The surface this binder covers is made largely of helices, with exposed leucines and a tryptophan set among polar side chains and bordered by loops. It belongs to an excisionase-family DNA binding domain protein from Cyanophyceae. The binder is a nanobody of 121 residues, with three binding loops, CDR1 to CDR3, carried on a framework.

Target sequence: MRHKEQNTKNNNGGDEQLLTTGEVAKSLRVHQRTVQRWISSHKLKAIKVGPRIWRIRQGDLDLFLSNQNQEETDI

Starting binder: DVQLVESGGGLVQPGGSLRLSCAASGFTDSIPMMGWFRQAPGKEREFIGSIIIALGTPFYAVSEKGRFTISRDNSKNTLYLQMNSLRPEDTAVYYCAAILPVPEERYRRYWGQGTLVTVSS

Modelled complex:
């Protein structure tokens, strides 16, 4: 098998960790329905791995929360 | 009163290092996510990286390429940013942010006042 080192360079901290909607909800202390709404509204990137089964990359979760438009850009 | 206070900024030569701290106080609940941003003169605020506390593994913007490390004290609401191999383009005001849920399924970012980092010969 080819030895591609790509995963260490492309693995930005938590980008390889896949989370369920339940794990996301628990870690953020929101209801799982909220996470499902983020996915259905295309605000949170998610991977469909089966019927009604989603996986979320940790990096996409971090970016979603960091870039959400609820900003108060003032300081 | 909710408050974030950054410290540790200053003048440093290229190639140098700085460690920034962000102390959070006045929050009634634990903070699920904290992060670092910066704003250079004349530019938009730029995301550096973050940590979702329950997950423990920091996430970094690709542009940082391993020069910056985010850490925290598990017993405190204190976030750190270790910056190594600093370059003049790292000159910016560095801001800490706390990201908390608010009613109606939204998140609000709370910002600190910022700490200035100047990288110059």

All structures and binding outcomes here are computed, and none is measured at the bench. Residues are numbered sequentially along each chain, without an antibody numbering scheme. Each round makes a mutation in the reference, the best design so far, which at first is the starting binder.

Problem: Leu55, in the binder's CDR2, rests against the target's Leu19, Ser27 and Gln58. Is L55F predicted to weaken or strengthen binding?

Solution: To weaken it, so the reference stands. The variant has no reliable modelled placement, and its contacts cannot be read. A rigid aromatic ring may fit poorly where leucine's smaller, branched side chain sits.

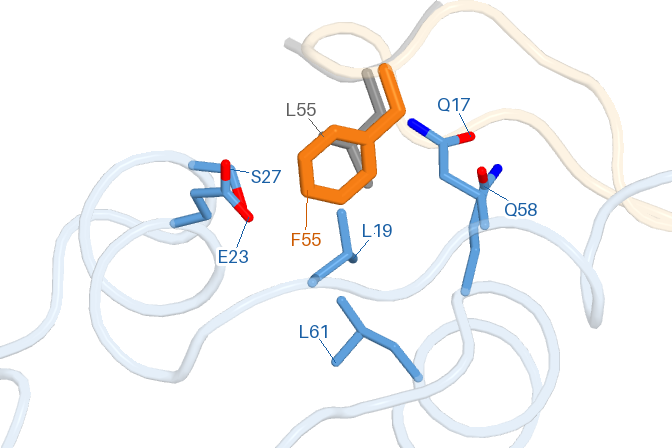
L55F, with the old side chain in gray, the new one in orange and target residues, including Leu19, Ser27 and Gln58, in blue. Dashes in these pictures mark polar contacts in a single prediction; some don't hold up in repeat predictions, and the text doesn't count them.

Problem: L55T replaces the same leucine with a short, polar side chain. How does this variant fare against the reference in the prediction?

Solution: It fares far worse, again without a dependable pose, and leucine stays. Threonine probably offers too little nonpolar surface to cover the target's Leu19. Together, these rounds suggest that both shape and hydrophobicity matter here.

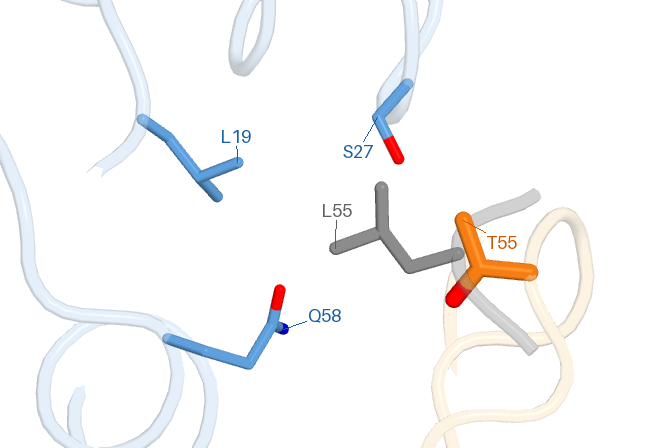
L55T beside target residues Leu19, Ser27 and Gln58.

Problem: Arg106, in the binder's CDR3, leans on the target's Gln70. Is the R106Y variant expected to bind more tightly than the reference?

Solution: No, predicted binding is essentially unchanged, and the mutation is not kept. Tyrosine finds no lasting partner, and the binder's Glu105 stops packing against the target's Thr34. Neither lost contact seems to contribute much.

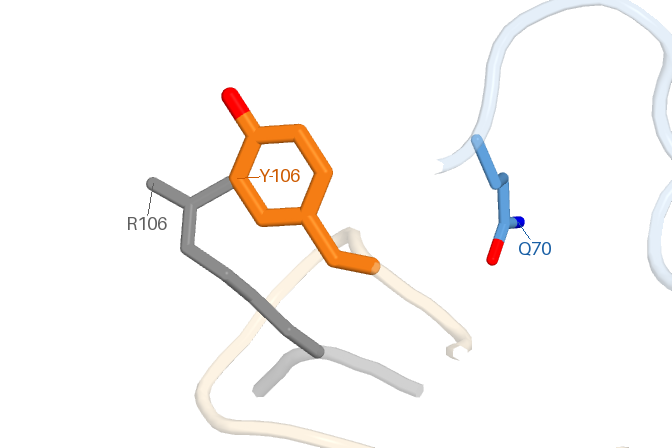
R106Y with target residue Gln70.

Problem: Further along CDR3, Arg109 donates a hydrogen bond to the backbone of the target's Ser66. Is R109Y predicted to be better, worse or the same for binding?

Solution: Far worse, so arginine remains. No trustworthy pose emerges to explain why, but a stiff tyrosine ring is unlikely to reproduce the way arginine's long, flexible side chain reaches a backbone carbonyl.

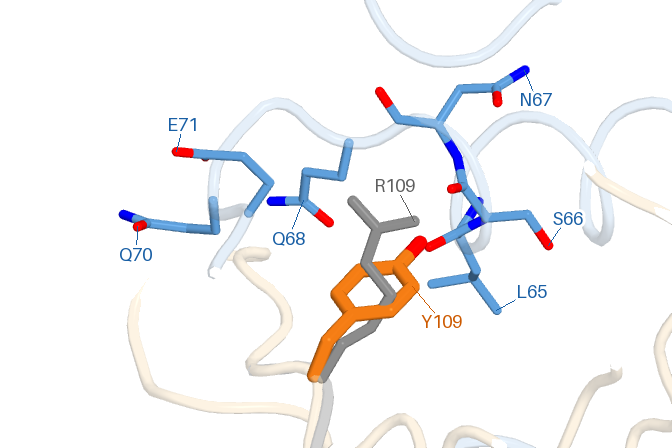
The R109Y variant laid onto the reference pose, with target residues including Leu65, Ser66 and Asn67.

Problem: Ile52, in CDR2, lies against Leu61 and Asp62 on a target helix. Would you label I52H a gain, a loss or neutral for computed binding?

Solution: A large loss, and it is set aside. The variant cannot be placed with confidence. Histidine is flat and polar, and probably a poor substitute for branched hydrocarbon next to the target's Leu61.

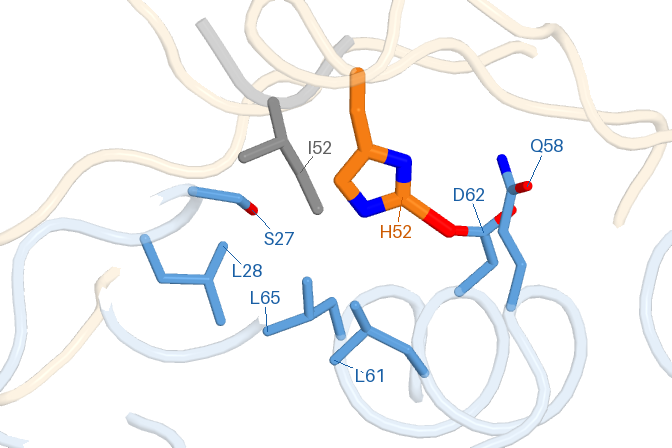
I52H among target residues including Leu61, Asp62 and Leu65.

Problem: Tyr107, in CDR3, meets a hydrophobic patch formed by the target's Leu28, Trp38 and Leu65. Y107F removes its hydroxyl. Which word suits the predicted binding, stronger or weaker?

Solution: Neither; it is about equal, and the reference holds. Phenylalanine touches the same residues, while the binder's Thr57 picks up the target's Gly14. The hydroxyl appears dispensable.

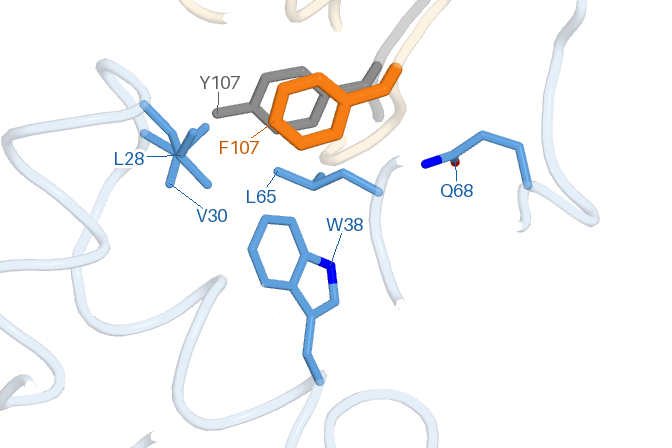
Y107F with target residues including Leu28, Trp38 and Leu65.

Problem: Glu105, also in CDR3, touches the target's Thr34 and forms a salt bridge with its Arg37. Does E105G weaken or strengthen modelled binding?

Solution: Neither; it holds steady, and glutamate is retained. Glycine has no side chain, but its backbone hydrogen-bonds to the target's Trp38. That bond may compensate, or the salt bridge may be worth little, as is common where water competes for the charges.

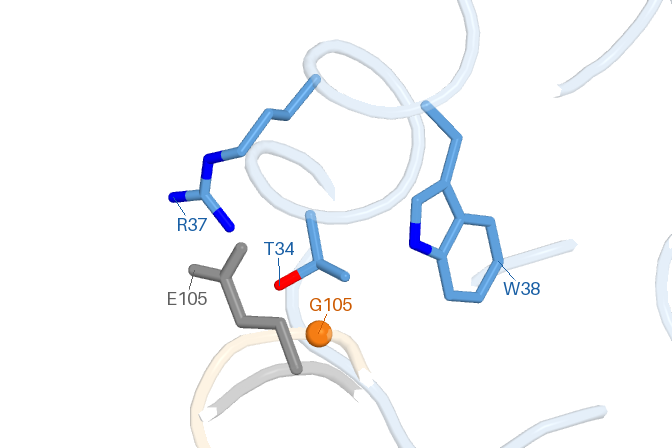
E105G with target residues Thr34, Arg37 and Trp38.

Problem: I52F puts a nonpolar ring in place of the CDR2 isoleucine that contacts the target's Leu61 and Asp62. How is this variant predicted to fare?

Solution: Far worse than the reference, with no convincing pose, so isoleucine stays. Since histidine and phenylalanine both do badly, polarity alone is an unlikely explanation. The space probably cannot accommodate a ring.

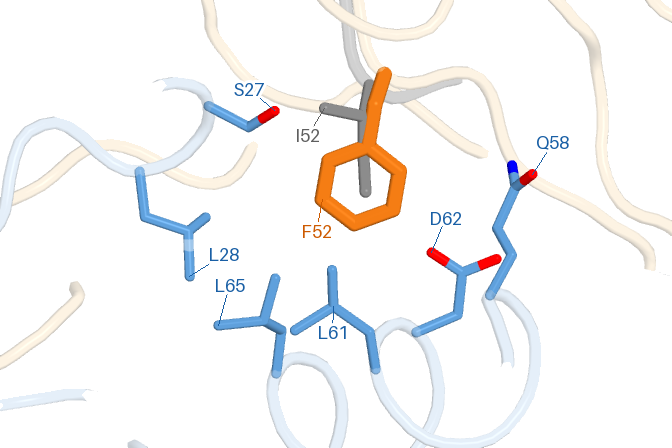
I52F among target residues including Leu28, Leu61 and Asp62.

Problem: Y107L trades the CDR3 tyrosine lying on the target's Leu28, Trp38 and Leu65 for a smaller, aliphatic residue. Is the variant predicted to bind more tightly?

Solution: Yes, far more tightly in the model, and it becomes the reference. The pose shifts: Leu107 nestles against the target's Val30, Trp38 and Ile75, and its backbone hydrogen-bonds to that of Ile75. The binder's Arg106 and Arg108 form salt bridges with the target's Asp74, and the binder's Pro32 reaches the target's Leu28.

In exchange, the binder gives up Glu105's packing on target Thr34, its salt bridge to target Arg37, and Arg109's bond to target Ser66. Because phenylalanine makes little difference here, the likely cause is replacing the ring, which may let CDR3 settle against the target's C-terminal tail.

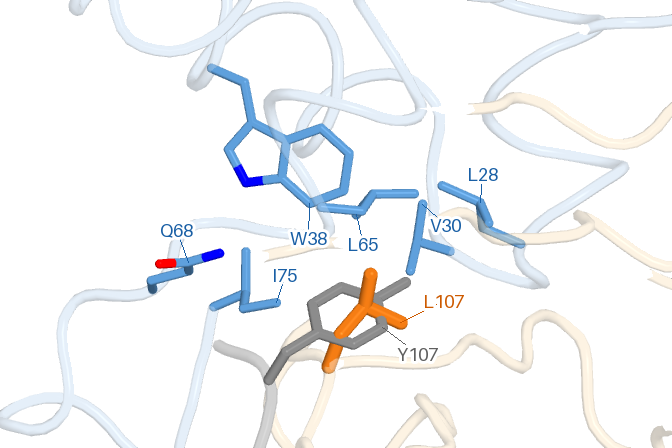
Y107L with target residues including Val30, Trp38 and Ile75.

Problem: Pro32, in the binder's CDR1, now touches the target's Leu28 and Arg29. Is P32V better, worse or the same for predicted binding?

Solution: Far better, and it joins Y107L in the reference. Valine keeps the same partners, but the surroundings adjust. The backbone of binder Asp29 bonds to target Arg29, binder Ile52 reaches target Leu65, and binder Glu105 meets target Val30. Meanwhile, binder Ser30 loses its hydrogen bonds to target Arg29, and binder Leu55 leaves target Ser27. Releasing proline's backbone constraint plausibly lets the loop seat itself better while staying hydrophobic.

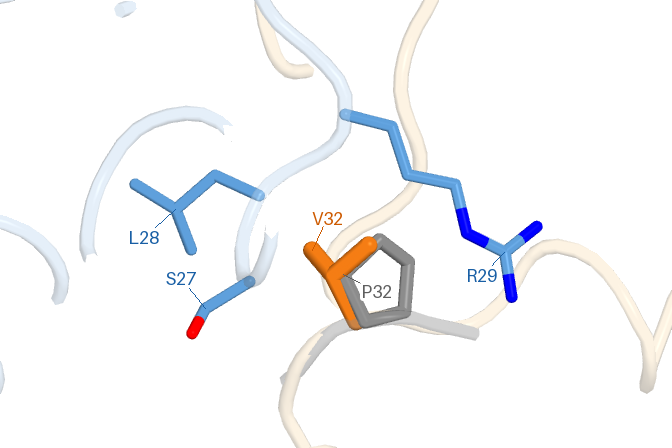
P32V beside target residues Ser27, Leu28 and Arg29.

Problem: Ser50, in CDR2, hydrogen-bonds to the target's Asp62. S50R places a positive charge by that acid. Is it a predicted gain, a loss or neutral?

Solution: A large loss, so serine is kept. Arginine presses against Asp62 with neither a salt bridge nor the old hydrogen bond. Binder Phe47 also loses target Leu63, and binder Ile52 loses target Asp62. The long side chain probably crowds this helix; opposite charges need suitable geometry to pair.

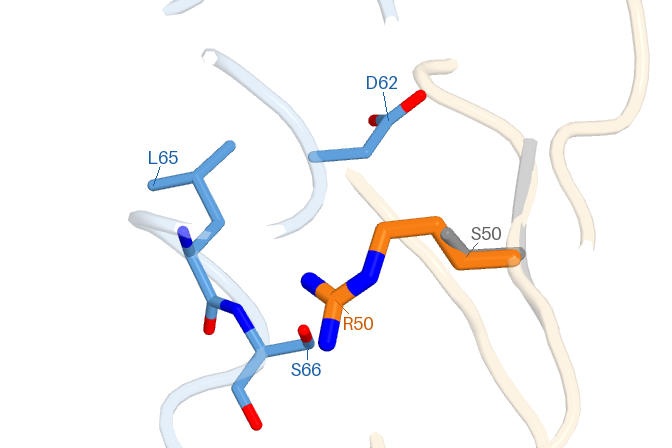
S50R with target residues Asp62, Leu65 and Ser66.

Problem: Ile99, in CDR3, sits against the target's Leu65. With I99K, is computed binding stronger or weaker?

Solution: Weaker, and the mutation is dropped. Lysine hydrogen-bonds to the target's Thr73 and Leu65 backbone, while binder Leu55 and Arg108 pick up target Ser27 and Glu72, respectively. However, binder Phe37, Pro101 and Glu105 lose their respective contacts with target Ser66, Arg29 and Val30. The new polar bonds apparently do not repay the lost packing.

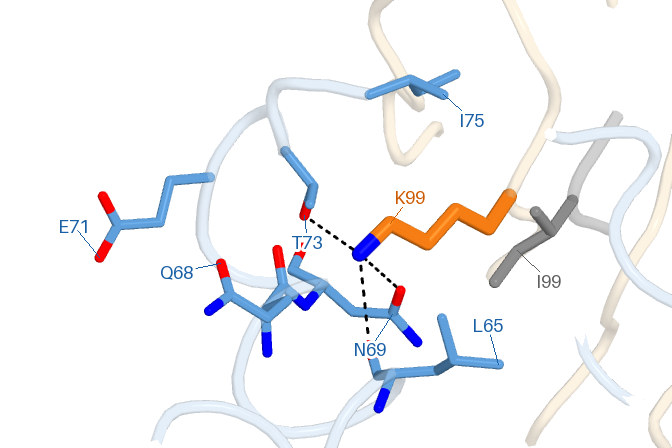
I99K with target residues including Leu65 and Thr73.

Problem: In the current reference, Arg106 of CDR3 lies against the target's Asp74 and forms a salt bridge with it. Should we expect R106K to weaken or strengthen binding?

Solution: Neither; the prediction is steady, and arginine stays. Lysine still touches Asp74 but makes no salt bridge. The binder's Arg108 pairs with the same acid, which may make this bridge redundant.

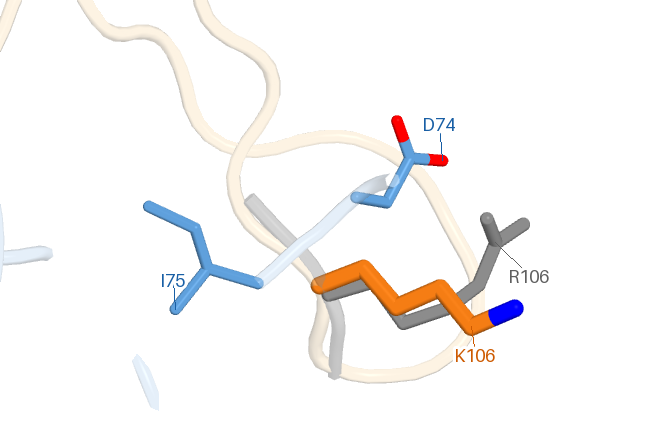
R106K beside target residues Asp74 and Ile75.

Problem: The binder's Leu107 now contacts the target's Leu28, Val30, Trp38 and Ile75, with a backbone hydrogen bond to the last. How does L107V fare in the model?

Solution: It fares worse, and leucine remains. Valine keeps Trp38, Ile75 and the backbone bond, but misses Leu28 and Val30. The binder's Glu105 also moves from the target's Val30 and His31 to its Arg33 and Arg37, forming a salt bridge with Arg33. Valine seems too short to span the patch, whereas aromatic rings may be too bulky for this pose.

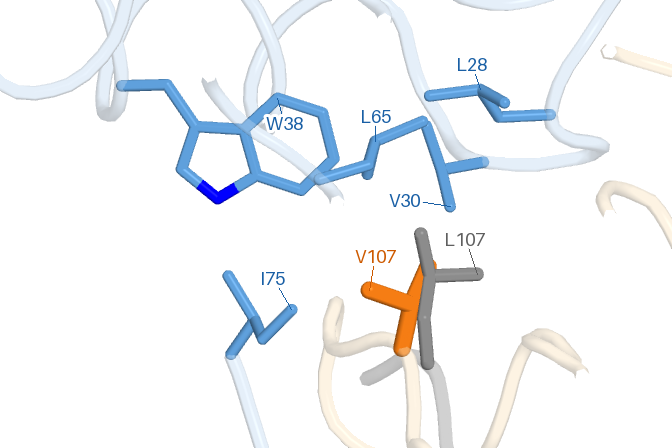
L107V with target residues including Leu28, Val30, Trp38 and Ile75.

Problem: Ser30, in the binder's CDR1, now only grazes the target's Arg29. Does S30T give tighter predicted binding than the reference?

Solution: No, it is essentially unchanged, and the mutation is not adopted. Threonine likewise just brushes Arg29, so its extra methyl group probably has little to lean on.

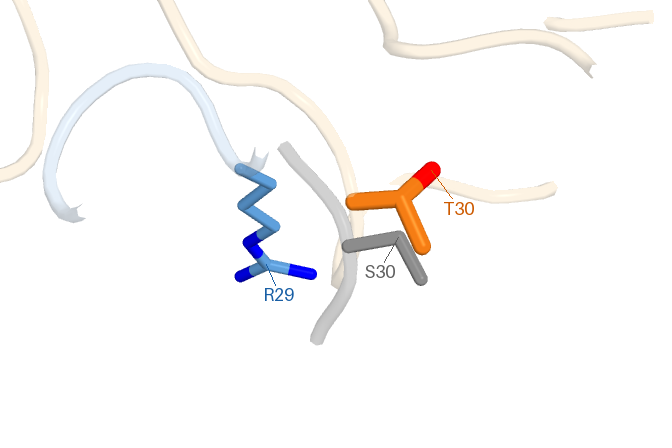
S30T beside target residue Arg29.

Problem: The binder's Asp29, in CDR1, hydrogen-bonds through its backbone to the target's Arg29. Is D29S computed to be better, worse or the same?

Solution: About the same, leaving the reference as it is. Serine has no persistent contact with the target, but its neighbour Ser30 now rests on target Arg29. This edge of the loop seems able to swap contacts at little cost.

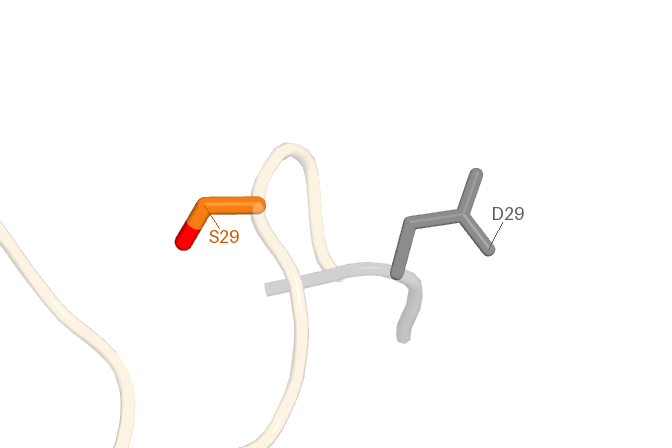
D29S, with the old binder laid onto the new pose and no target residue near enough to be drawn.

Problem: Arg109 of CDR3 now touches the target's Ser66 and hydrogen-bonds to the target backbone at Leu65 and Ser66. Would you call R109L a gain, a loss or neutral for predicted binding?

Solution: A large loss, so arginine is retained. Leucine touches the target's Gln68 instead, and its side chain cannot donate hydrogen bonds. Together with R109Y, this suggests that the position needs arginine's reach and its ability to engage carbonyls at the end of a helix.

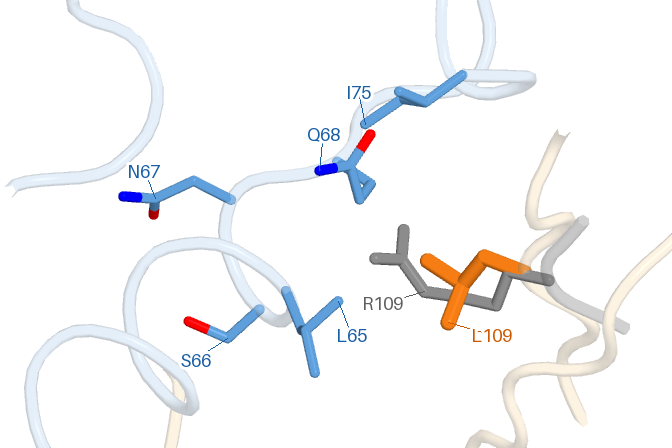
R109L with target residues including Leu65, Ser66 and Gln68.

The best design of the series is Y107L+P32V, which ranks far above the starting binder and has a confidently predicted interface.

Final sequence: DVQLVESGGGLVQPGGSLRLSCAASGFTDSIVMMGWFRQAPGKEREFIGSIIIALGTPFYAVSEKGRFTISRDNSKNTLYLQMNSLRPEDTAVYYCAAILPVPEERLRRYWGQGTLVTVSS

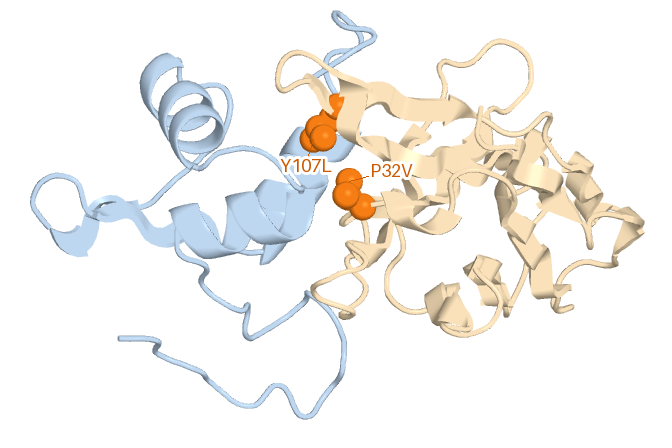
The whole final complex, with the target in pale blue, the binder in pale orange and the side chains that differ from the start, Val32 and Leu107, as orange spheres.

For this target, the predictions favor aliphatic side chains of closely matched size. At binder position 107, leucine suits the patch around the target's Val30, Trp38 and Ile75 better than a ring or the shorter valine. At binder position 32, valine is preferred to proline against the target's Leu28 and Arg29. The binder's Ile52, Leu55 and Ile99 cover the target's Leu61, Leu19 and Leu65, respectively, and each outranks every replacement tried. Binder Phe47 and Phe59 also line the interface, though no round tests them.

Among the binder's polar residues, the predictions favor a small hydrogen-bonding serine at 50, facing the target's Asp62, and arginine at 109, reaching the target backbone at Leu65 and Ser66. Binder positions 29, 30, 105 and 106 tolerate the mutations tried, even where a salt bridge disappears. The changes to avoid in the binder are rings at 52, a ring or a short polar residue at 55, long charged side chains at 50 and 99, and a hydrophobic or aromatic substitute for Arg109.